Antibody variants against a Bradyrhizobium DUF4142 domain-containing protein

One glutamate stood out on the helical face of this Bradyrhizobium DUF4142 domain-containing protein: the starting antibody Fv surrounded it with tyrosines, an arginine and a valine. All structures and binding outcomes described here were predicted by computer, and none was measured.

Target sequence: MDRAMHVQHLEEAERHIAQGEGHIVEQEDRIANLARDGHDTTEARKLLDNFYATQMLHIQHRDRIREELEQ

Starting Fv: VH: EVQLVQSGAEVKKPGASVKVSCKASGYDVTRSDLHWVRQAPGQGLEWIGGINPKDGETYYRRKFQGRVTMTADTSTSTVYMELSSLRSEDTAVYYCARVYIFLTRGIKLFVYWGQGTLVTVSS VL: DVQVTQSPSSLSASVGDRVTITCRSSQSLINDYGDNALSWYLHKPGKAPQLLIYDASTRAIGVPDRFSGSGSGTDFTLTISSLQPEDFATYYCLQDLDNVFTFGQGTKVEIK

Computed backbone of the complex, before any changes:
Amino acid sequence: MDRAMHVQHLEEAERHIAQGEGHIVEQEDRIANLARDGHDTTEARKLLDNFYATQMLHIQHRDRIREELEQ
Amino acid sequence: EVQLVQSGAEVKKPGASVKVSCKASGYDVTRSDLHWVRQAPGQGLEWIGGINPKDGETYYRRKFQGRVTMTADTSTSTVYMELSSLRSEDTAVYYCARVYIFLTRGIKLFVYWGQGTLVTVSS
Amino acid sequence: DVQVTQSPSSLSASVGDRVTITCRSSQSLINDYGDNALSWYLHKPGKAPQLLIYDASTRAIGVPDRFSGSGSGTDFTLTISSLQPEDFATYYCLQDLDNVFTFGQGTKVEIK
Repeated sequence: MDRAMHVQHLEEAERHIAQGEGHIVEQEDRIANLARDGHDTTEARKLLDNFYATQMLHIQHRDRIREELEQ
Repeated sequence: EVQLVQSGAEVKKPGASVKVSCKASGYDVTRSDLHWVRQAPGQGLEWIGGINPKDGETYYRRKFQGRVTMTADTSTSTVYMELSSLRSEDTAVYYCARVYIFLTRGIKLFVYWGQGTLVTVSS
Repeated sequence: DVQVTQSPSSLSASVGDRVTITCRSSQSLINDYGDNALSWYLHKPGKAPQLLIYDASTRAIGVPDRFSGSGSGTDFTLTISSLQPEDFATYYCLQDLDNVFTFGQGTKVEIK
């Protein structure tokens, strides 16, 4: 993969990480609202954990691209 | 971009103190704990402690109790680790790292890592 | 403090070999949710540690199938079924019971 493709992929990876942080914040706020209103939070907490797992994939992918650009 | 950026390398004499900074960007620093891990030359990873930046609550490994102080400045999104009474065996690369806690499982995962700060203790 | 001990501290292997690393805890790592507070990380010099396995046996998303974890409570194993060139690194188990973390001493996997 040439350098221009790596830079484009790095920019995409950074956008995914930023989107993932936004989804996490929104889901954390949703869980807090459900809890305050006395609603069950079980499924919402499972979804948040999935967002964490997906975020880790995005970070790992970004870090790999960054390493390739530094070589 | 979402990252942790640490202060630069330090050279210290035995008996001195060092304060390493870790600046968070791209996320709200108060939403998760920051932890410090070090690696001495030829040695493994060693957890030092962590801090909740929202309320300043700290957790230190027993080995470091009394020598380490962690603080947070949420207005600058920066966490600090100060290690006092330095010895040559404190020579290491020091990392800050962000931890996610899976709410349904209690599992804690190191997700974001700073670039590391080399602290050299020599006479 | 909870102590964790890895074995072996180092090993030499060839590409394609099966590698087994063990981690033993001084106390049970079953947490209040009934899950194992034990994860495995890969670390190469100059790079951030990379998560491989959590809850003793769950592969993190994106980690190849050749990595597997097993065990519960106090005795845990990481297995690499067919070693690849990128797998030469130092491997750590990590316990995360309560608010305290303990890394194992590390297992350095070197090319034979």

Numbering ran sequentially along each chain, without an antibody scheme, making that glutamate target Glu21. The target site also held acidic Glu28, Asp29 and Asp49, and a largely nonpolar stretch of Tyr52, Ala53, Met56, Leu57 and Ile59. Each design was made from, and compared with, the best so far, called the baseline.

Heavy-chain Val111Leu with Tyr112Lys ranked far worse than the start. In CDR-H3, Val111 had rested against target Met56 and Ile59, while Tyr112 touched Ile17 and Ile59 and hydrogen-bonded to Glu21 and Gln55. The variant could not be placed reliably. A charge beside the isoleucines, or crowding by leucine, may have been responsible.

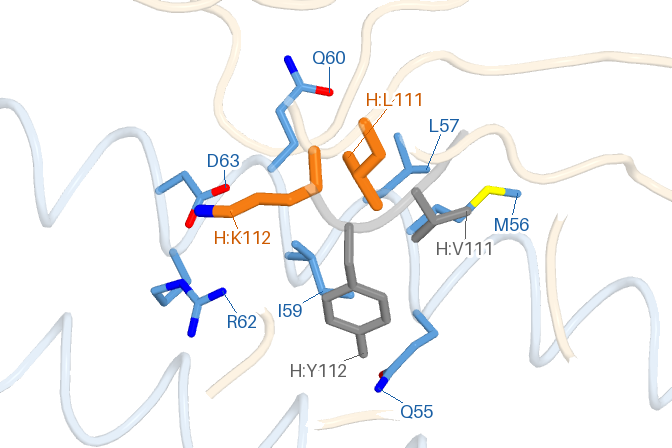
Heavy-chain Val111Leu and Tyr112Lys near target Gln55, Met56 and Ile59, with old side chains gray, new ones orange and target residues blue. Here and below, any dashes link polar atoms that lie close in one sampled model; the discussion ignores those that don't recur across predictions.

Heavy-chain Tyr100Phe with Tyr112Ile ranked better and became the baseline. In CDR-H3, Phe100 kept target Tyr52 and Gln55, left Ile24 and gained Met56, while Ile112 retained only Ile59. The tyrosines' hydrogen bonds disappeared, as did a contact between light-chain Gln50 and target Gln60. Nonpolar packing apparently could outweigh those bonds, though neither substitution could be credited alone.

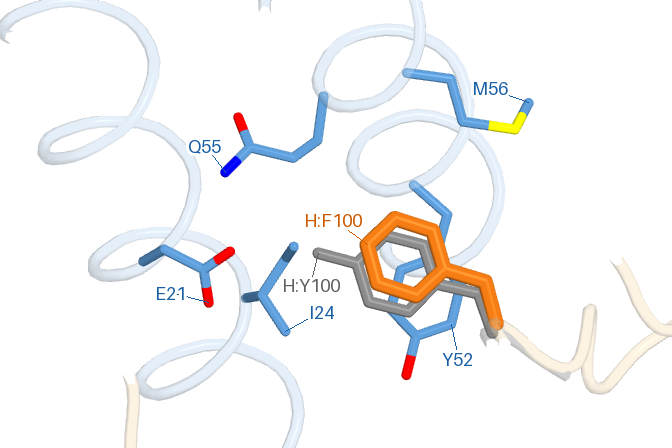
Heavy-chain Tyr100Phe among target Glu21, Ile24, Tyr52, Gln55 and Met56.

The calculation disfavored heavy-chain Arg31Lys with Leu103Phe. In CDR-H1, Arg31 had formed salt bridges to target Glu28 and Asp29, whereas lysine, with its smaller charged group, bridged only Glu28. In CDR-H3, Phe103 kept the backbone hydrogen bond to target Asp49 but lost leucine's packing against Arg45 and Leu48. Either loss could have mattered.

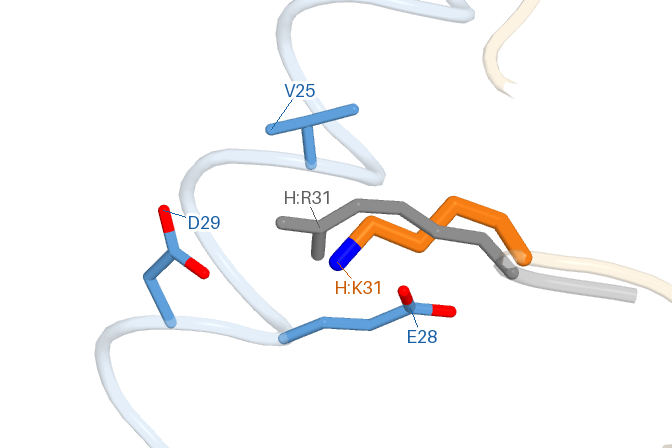
Heavy-chain Arg31Lys beside target Val25, Glu28 and Asp29.

Heavy-chain Ile101His and Arg105Asn were favored together, and both entered the baseline. These CDR-H3 positions lay at the fringe of the interface. Ile101 had grazed target Asp49 and Tyr52, histidine grazed only Tyr52, and position 105 remained at the edge of Asp49. The contacts did not explain the gain.

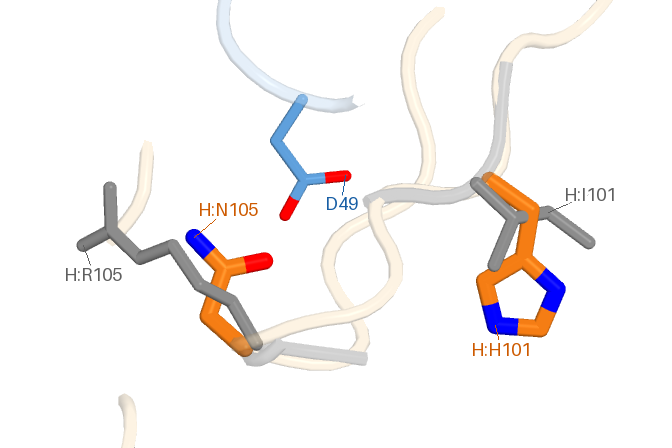
Heavy-chain Ile101His and Arg105Asn with target Asp49.

A design carrying heavy-chain Leu109Asp and Phe110Ser ranked far worse. Leu109 had leaned on target Met56, which Phe110 only brushed, and no dependable complex emerged after the change. Aspartate was probably a poor neighbor for methionine, and removing the ring may have cost CDR-H3 internal support.

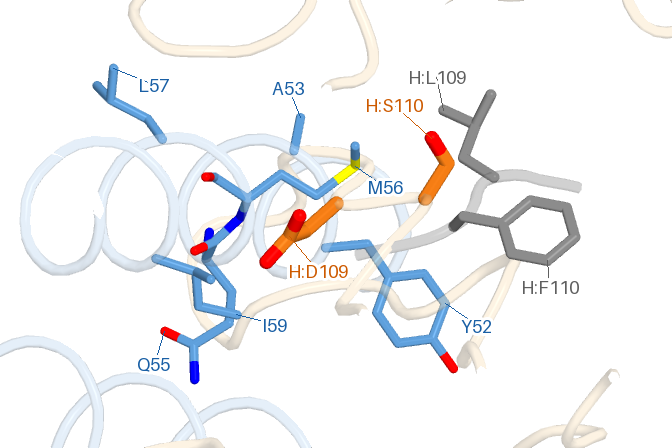
Heavy-chain Leu109Asp and Phe110Ser, laid onto the baseline pose near target Tyr52, Met56 and Ile59.

With heavy-chain Ser32Gly and Asn52Asp, the ranking was essentially unchanged, and the baseline stayed. Neither position, in CDR-H1 and CDR-H2 respectively, held a lasting contact with the target before or after, which probably explained the tolerance.

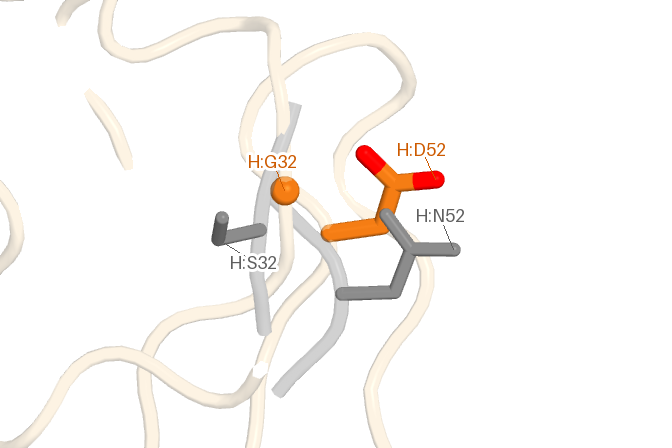
Heavy-chain Ser32Gly and Asn52Asp, with no target residue near enough to draw.

Heavy-chain Arg98Ser with Phe100Tyr was strongly disfavored. Serine, short and neutral, could not replace the salt bridge from Arg98, at the base of CDR-H3, to target Glu21. The restored Tyr100 touched only target Tyr52, without its earlier bond to Glu21. Salt bridges from heavy-chain Arg31 to target Asp29 and light-chain Lys47 to target Glu67 also vanished, suggesting a wider shift of the interface.

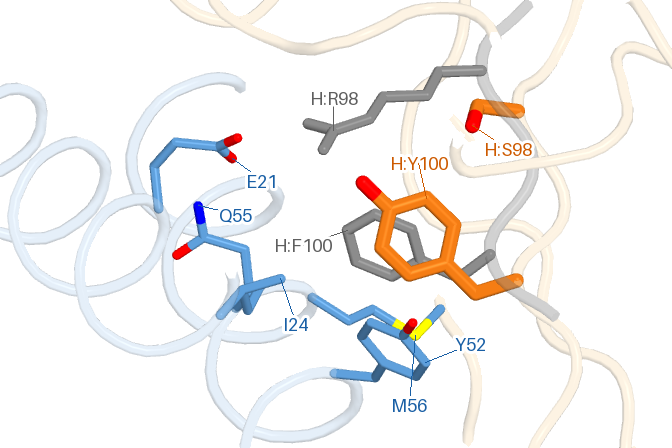
Heavy-chain Arg98Ser and Phe100Tyr near target Glu21, Tyr52, Gln55 and Met56.

Pairing heavy-chain Ile112Tyr with light-chain Ile61Ser gave a design that ranked far worse. Tyr112 regained its hydrogen bonds to target Glu21 and Gln55 and still met Ile59. In CDR-L2, Ile61 had covered target Ala53 and Leu57, but the small, polar serine reached only Leu57. Added hydrogen bonds thus did not guarantee a better design, although the blame could not be divided.

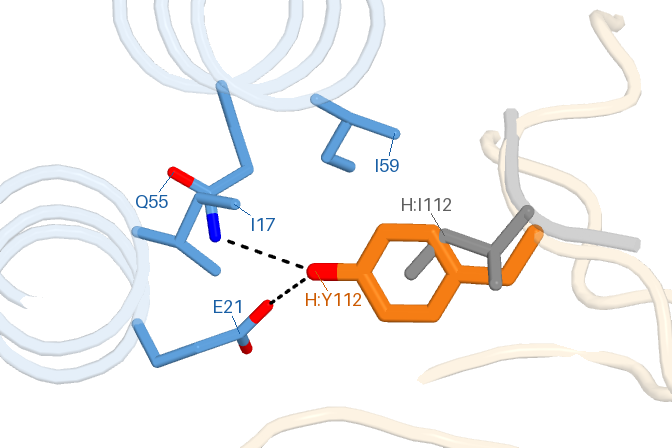
Heavy-chain Ile112Tyr among target Ile17, Glu21, Gln55 and Ile59.

The calculation strongly disfavored heavy-chain Leu103Gln with Phe110Gly. Leu103 had lain against target Arg45 and Leu48, its backbone bonded to Asp49, while Phe110 skimmed Met56. The variant had no trustworthy placement. Polar glutamine may have suited that packing poorly, or glycine may have loosened the loop.

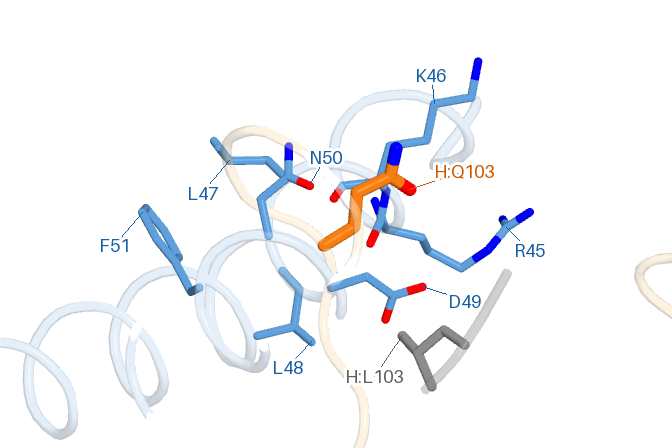
Heavy-chain Leu103Gln, laid onto the baseline pose near target Arg45, Leu48 and Asp49.

Heavy-chain Leu109Val with light-chain Ile61Leu ranked better, and both were carried forward. The shorter Val109 drew back to a faint contact with target Met56, while Leu61 covered Ala53 and Leu57 as isoleucine had. Heavy-chain Phe102 lost touch with target Ala53. Both substitutions preserved aliphatic character, but the contacts offered no clear reason for the improvement.

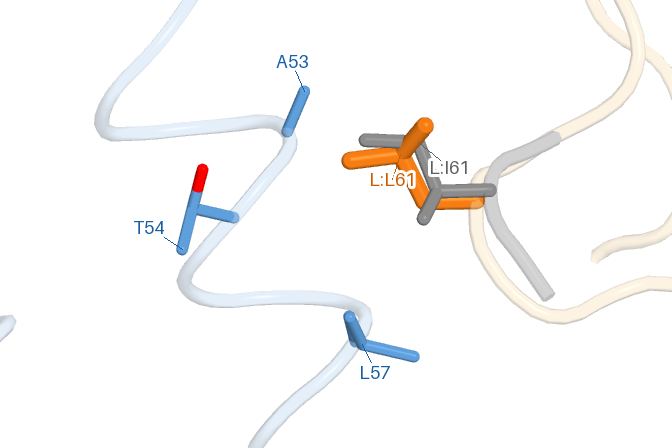
Light-chain Ile61Leu beside target Ala53, Thr54 and Leu57.

Heavy-chain Asn105Thr with light-chain Leu61Ile ranked about level with the baseline and was not kept. Thr105, like asparagine, hardly reached target Asp49, and Ile61 still met Ala53 and Leu57. Heavy-chain Leu103 lost a backbone hydrogen bond to target Arg45. Either aliphatic isomer seemed acceptable at light-chain position 61.

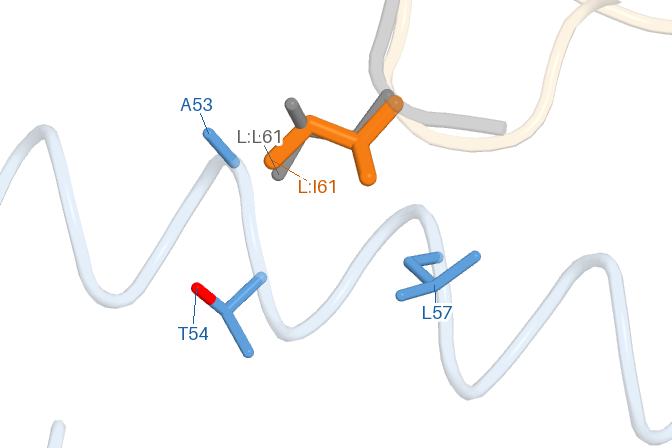
Light-chain Leu61Ile beside target Ala53, Thr54 and Leu57.

The design with heavy-chain Gly26Arg and Arg98His ranked far worse. Gly26 in CDR-H1 had just reached target Glu21, the salt-bridge partner of Arg98, and the new complex was too uncertain to read. Histidine, shorter and mostly neutral, probably could not sustain that bridge, and a bulky residue at position 26 may also have disturbed its loop.

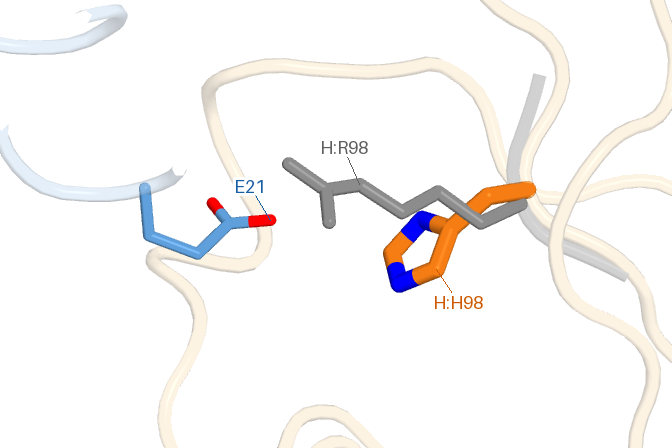
Heavy-chain Arg98His, laid onto the baseline pose beside target Glu21.

Heavy-chain Phe100Val and Phe102Val were heavily disfavored as a pair. Both CDR-H3 rings had pressed against target Tyr52 and Met56, with Phe100 also meeting Gln55 and Phe102 meeting Asp49. No reliable arrangement was found for the variant. Since valine is also nonpolar, the reach and flat surface of one or both rings likely mattered.

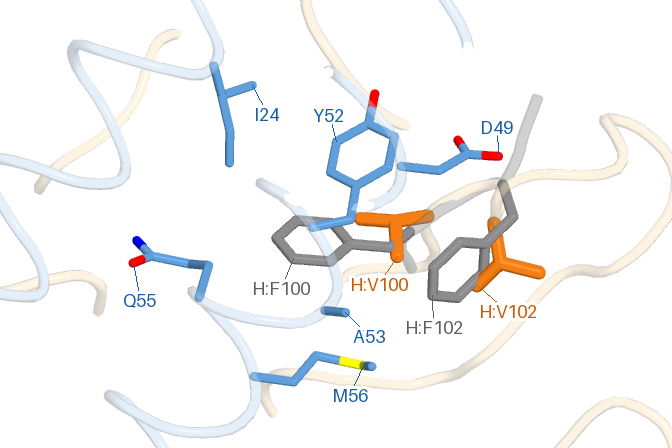
Heavy-chain Phe100Val and Phe102Val, laid onto the baseline pose near target Asp49, Tyr52, Gln55 and Met56.

Heavy-chain Arg31Val with Val111Met ranked far worse. Val31 lost the salt bridges to target Glu28 and Asp29 and only brushed Val25 and Glu28. Met111 kept target Met56 and added Ile59, so the missing positive charge beside the acidic pair seemed the likelier cause.

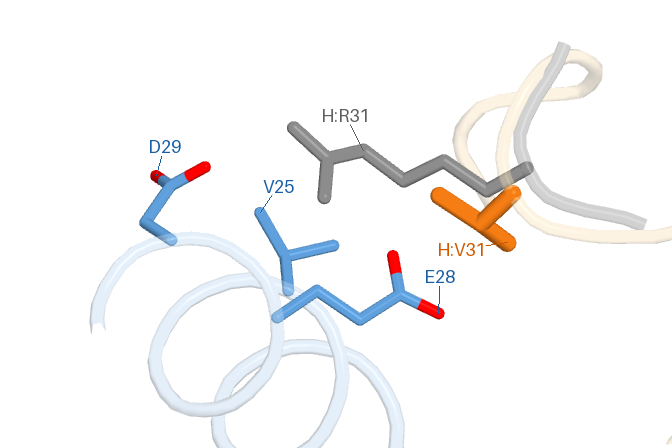
Heavy-chain Arg31Val beside target Val25, Glu28 and Asp29.

Combining heavy-chain Phe102Val with light-chain Leu61Phe was strongly disfavored by the calculation. Phe102 had spanned target Asp49, Tyr52 and Met56, and Leu61 had fitted against Ala53 and Leu57. The variant could not be positioned with confidence. Valine may have left a gap, or the new light-chain ring may have been too bulky.

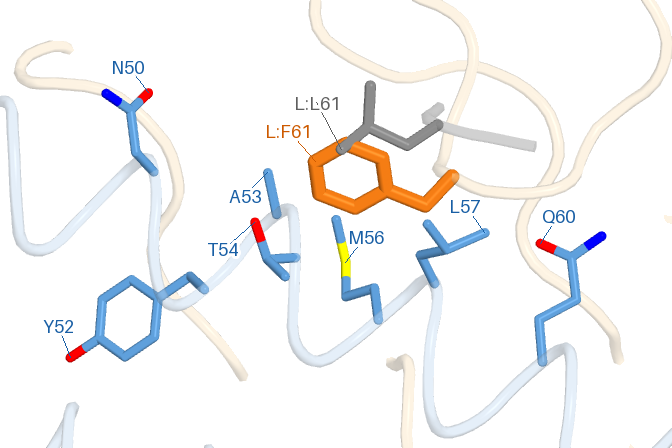
Light-chain Leu61Phe, laid onto the baseline pose near target Ala53, Met56 and Leu57.

Heavy-chain His101Glu with Phe102Glu ranked far worse. His101 had only skimmed target Tyr52, whereas Phe102 had packed against it, Asp49 and Met56. No credible complex remained. The glutamates removed an aromatic surface and presumably brought repelling charges toward target Asp49.

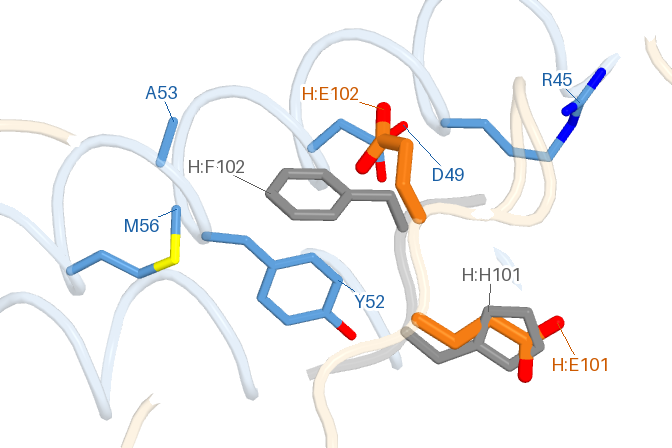
Heavy-chain His101Glu and Phe102Glu, laid onto the baseline pose near target Asp49, Tyr52 and Met56.

The calculation heavily disfavored heavy-chain Tyr27Asn with Arg31Trp. In CDR-H1, Tyr27 had rested on target Glu21, while Arg31 lay across Val25 and paired with Glu28 and Asp29. The variant's placement was unresolved. Tryptophan cannot form salt bridges and asparagine offers little packing surface, so either could have contributed.

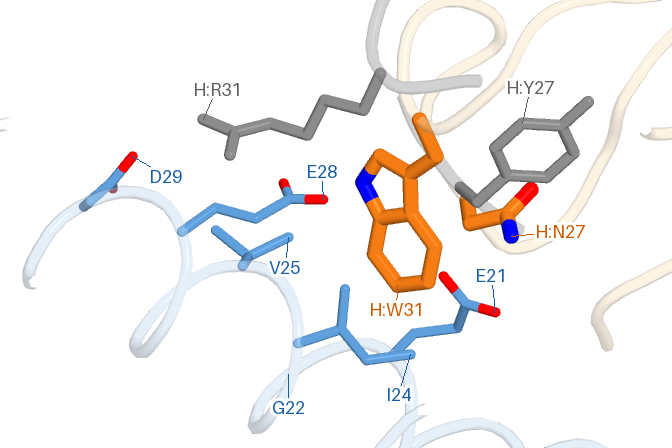
Heavy-chain Tyr27Asn and Arg31Trp, laid onto the baseline pose near target Glu21, Val25, Glu28 and Asp29.

The best design overall carried heavy-chain Tyr100Phe, Ile101His, Arg105Asn, Leu109Val and Tyr112Ile, plus light-chain Ile61Leu. It ranked far better than the start, and its interface was predicted with confidence.

Final Fv: VH: EVQLVQSGAEVKKPGASVKVSCKASGYDVTRSDLHWVRQAPGQGLEWIGGINPKDGETYYRRKFQGRVTMTADTSTSTVYMELSSLRSEDTAVYYCARVFHFLTNGIKVFVIWGQGTLVTVSS VL: DVQVTQSPSSLSASVGDRVTITCRSSQSLINDYGDNALSWYLHKPGKAPQLLIYDASTRALGVPDRFSGSGSGTDFTLTISSLQPEDFATYYCLQDLDNVFTFGQGTKVEIK

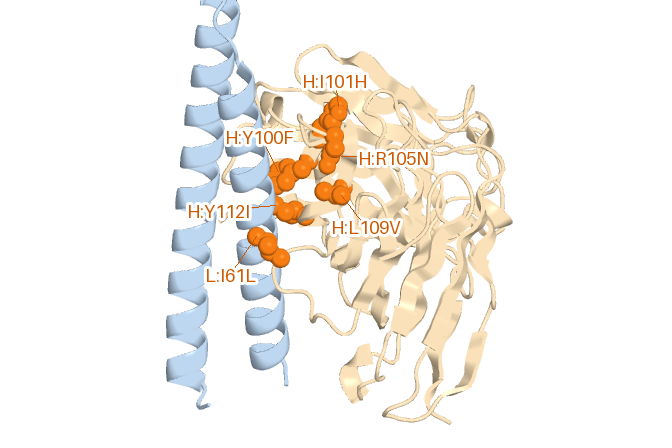
The whole final complex, with the target pale blue, the antibody pale orange and side chains differing from the start as orange spheres.

Against this target, the predictions favored a nonpolar center flanked by complementary charges, although paired substitutions left each position's role an inference. The center comprised phenylalanines at heavy-chain 100 and 102 over target Tyr52 and Met56, aliphatic residues at heavy-chain 109, 111 and 112 near target Met56 and Ile59, and leucine or isoleucine at light-chain 61 against target Ala53 and Leu57. Around it, heavy-chain Arg98 paired with target Glu21, and heavy-chain Arg31 with target Glu28 and Asp29. Heavy-chain Leu103 and the never-varied Thr104 packed around target Arg45 and hydrogen-bonded to Asp49.

The predictions tolerated the changes tried at heavy-chain 32, 52 and 105. They disfavored designs that replaced heavy-chain Arg31, Arg98, Leu103 or Phe110, shrank the central rings, or put charged or small polar side chains against the target's nonpolar stretch.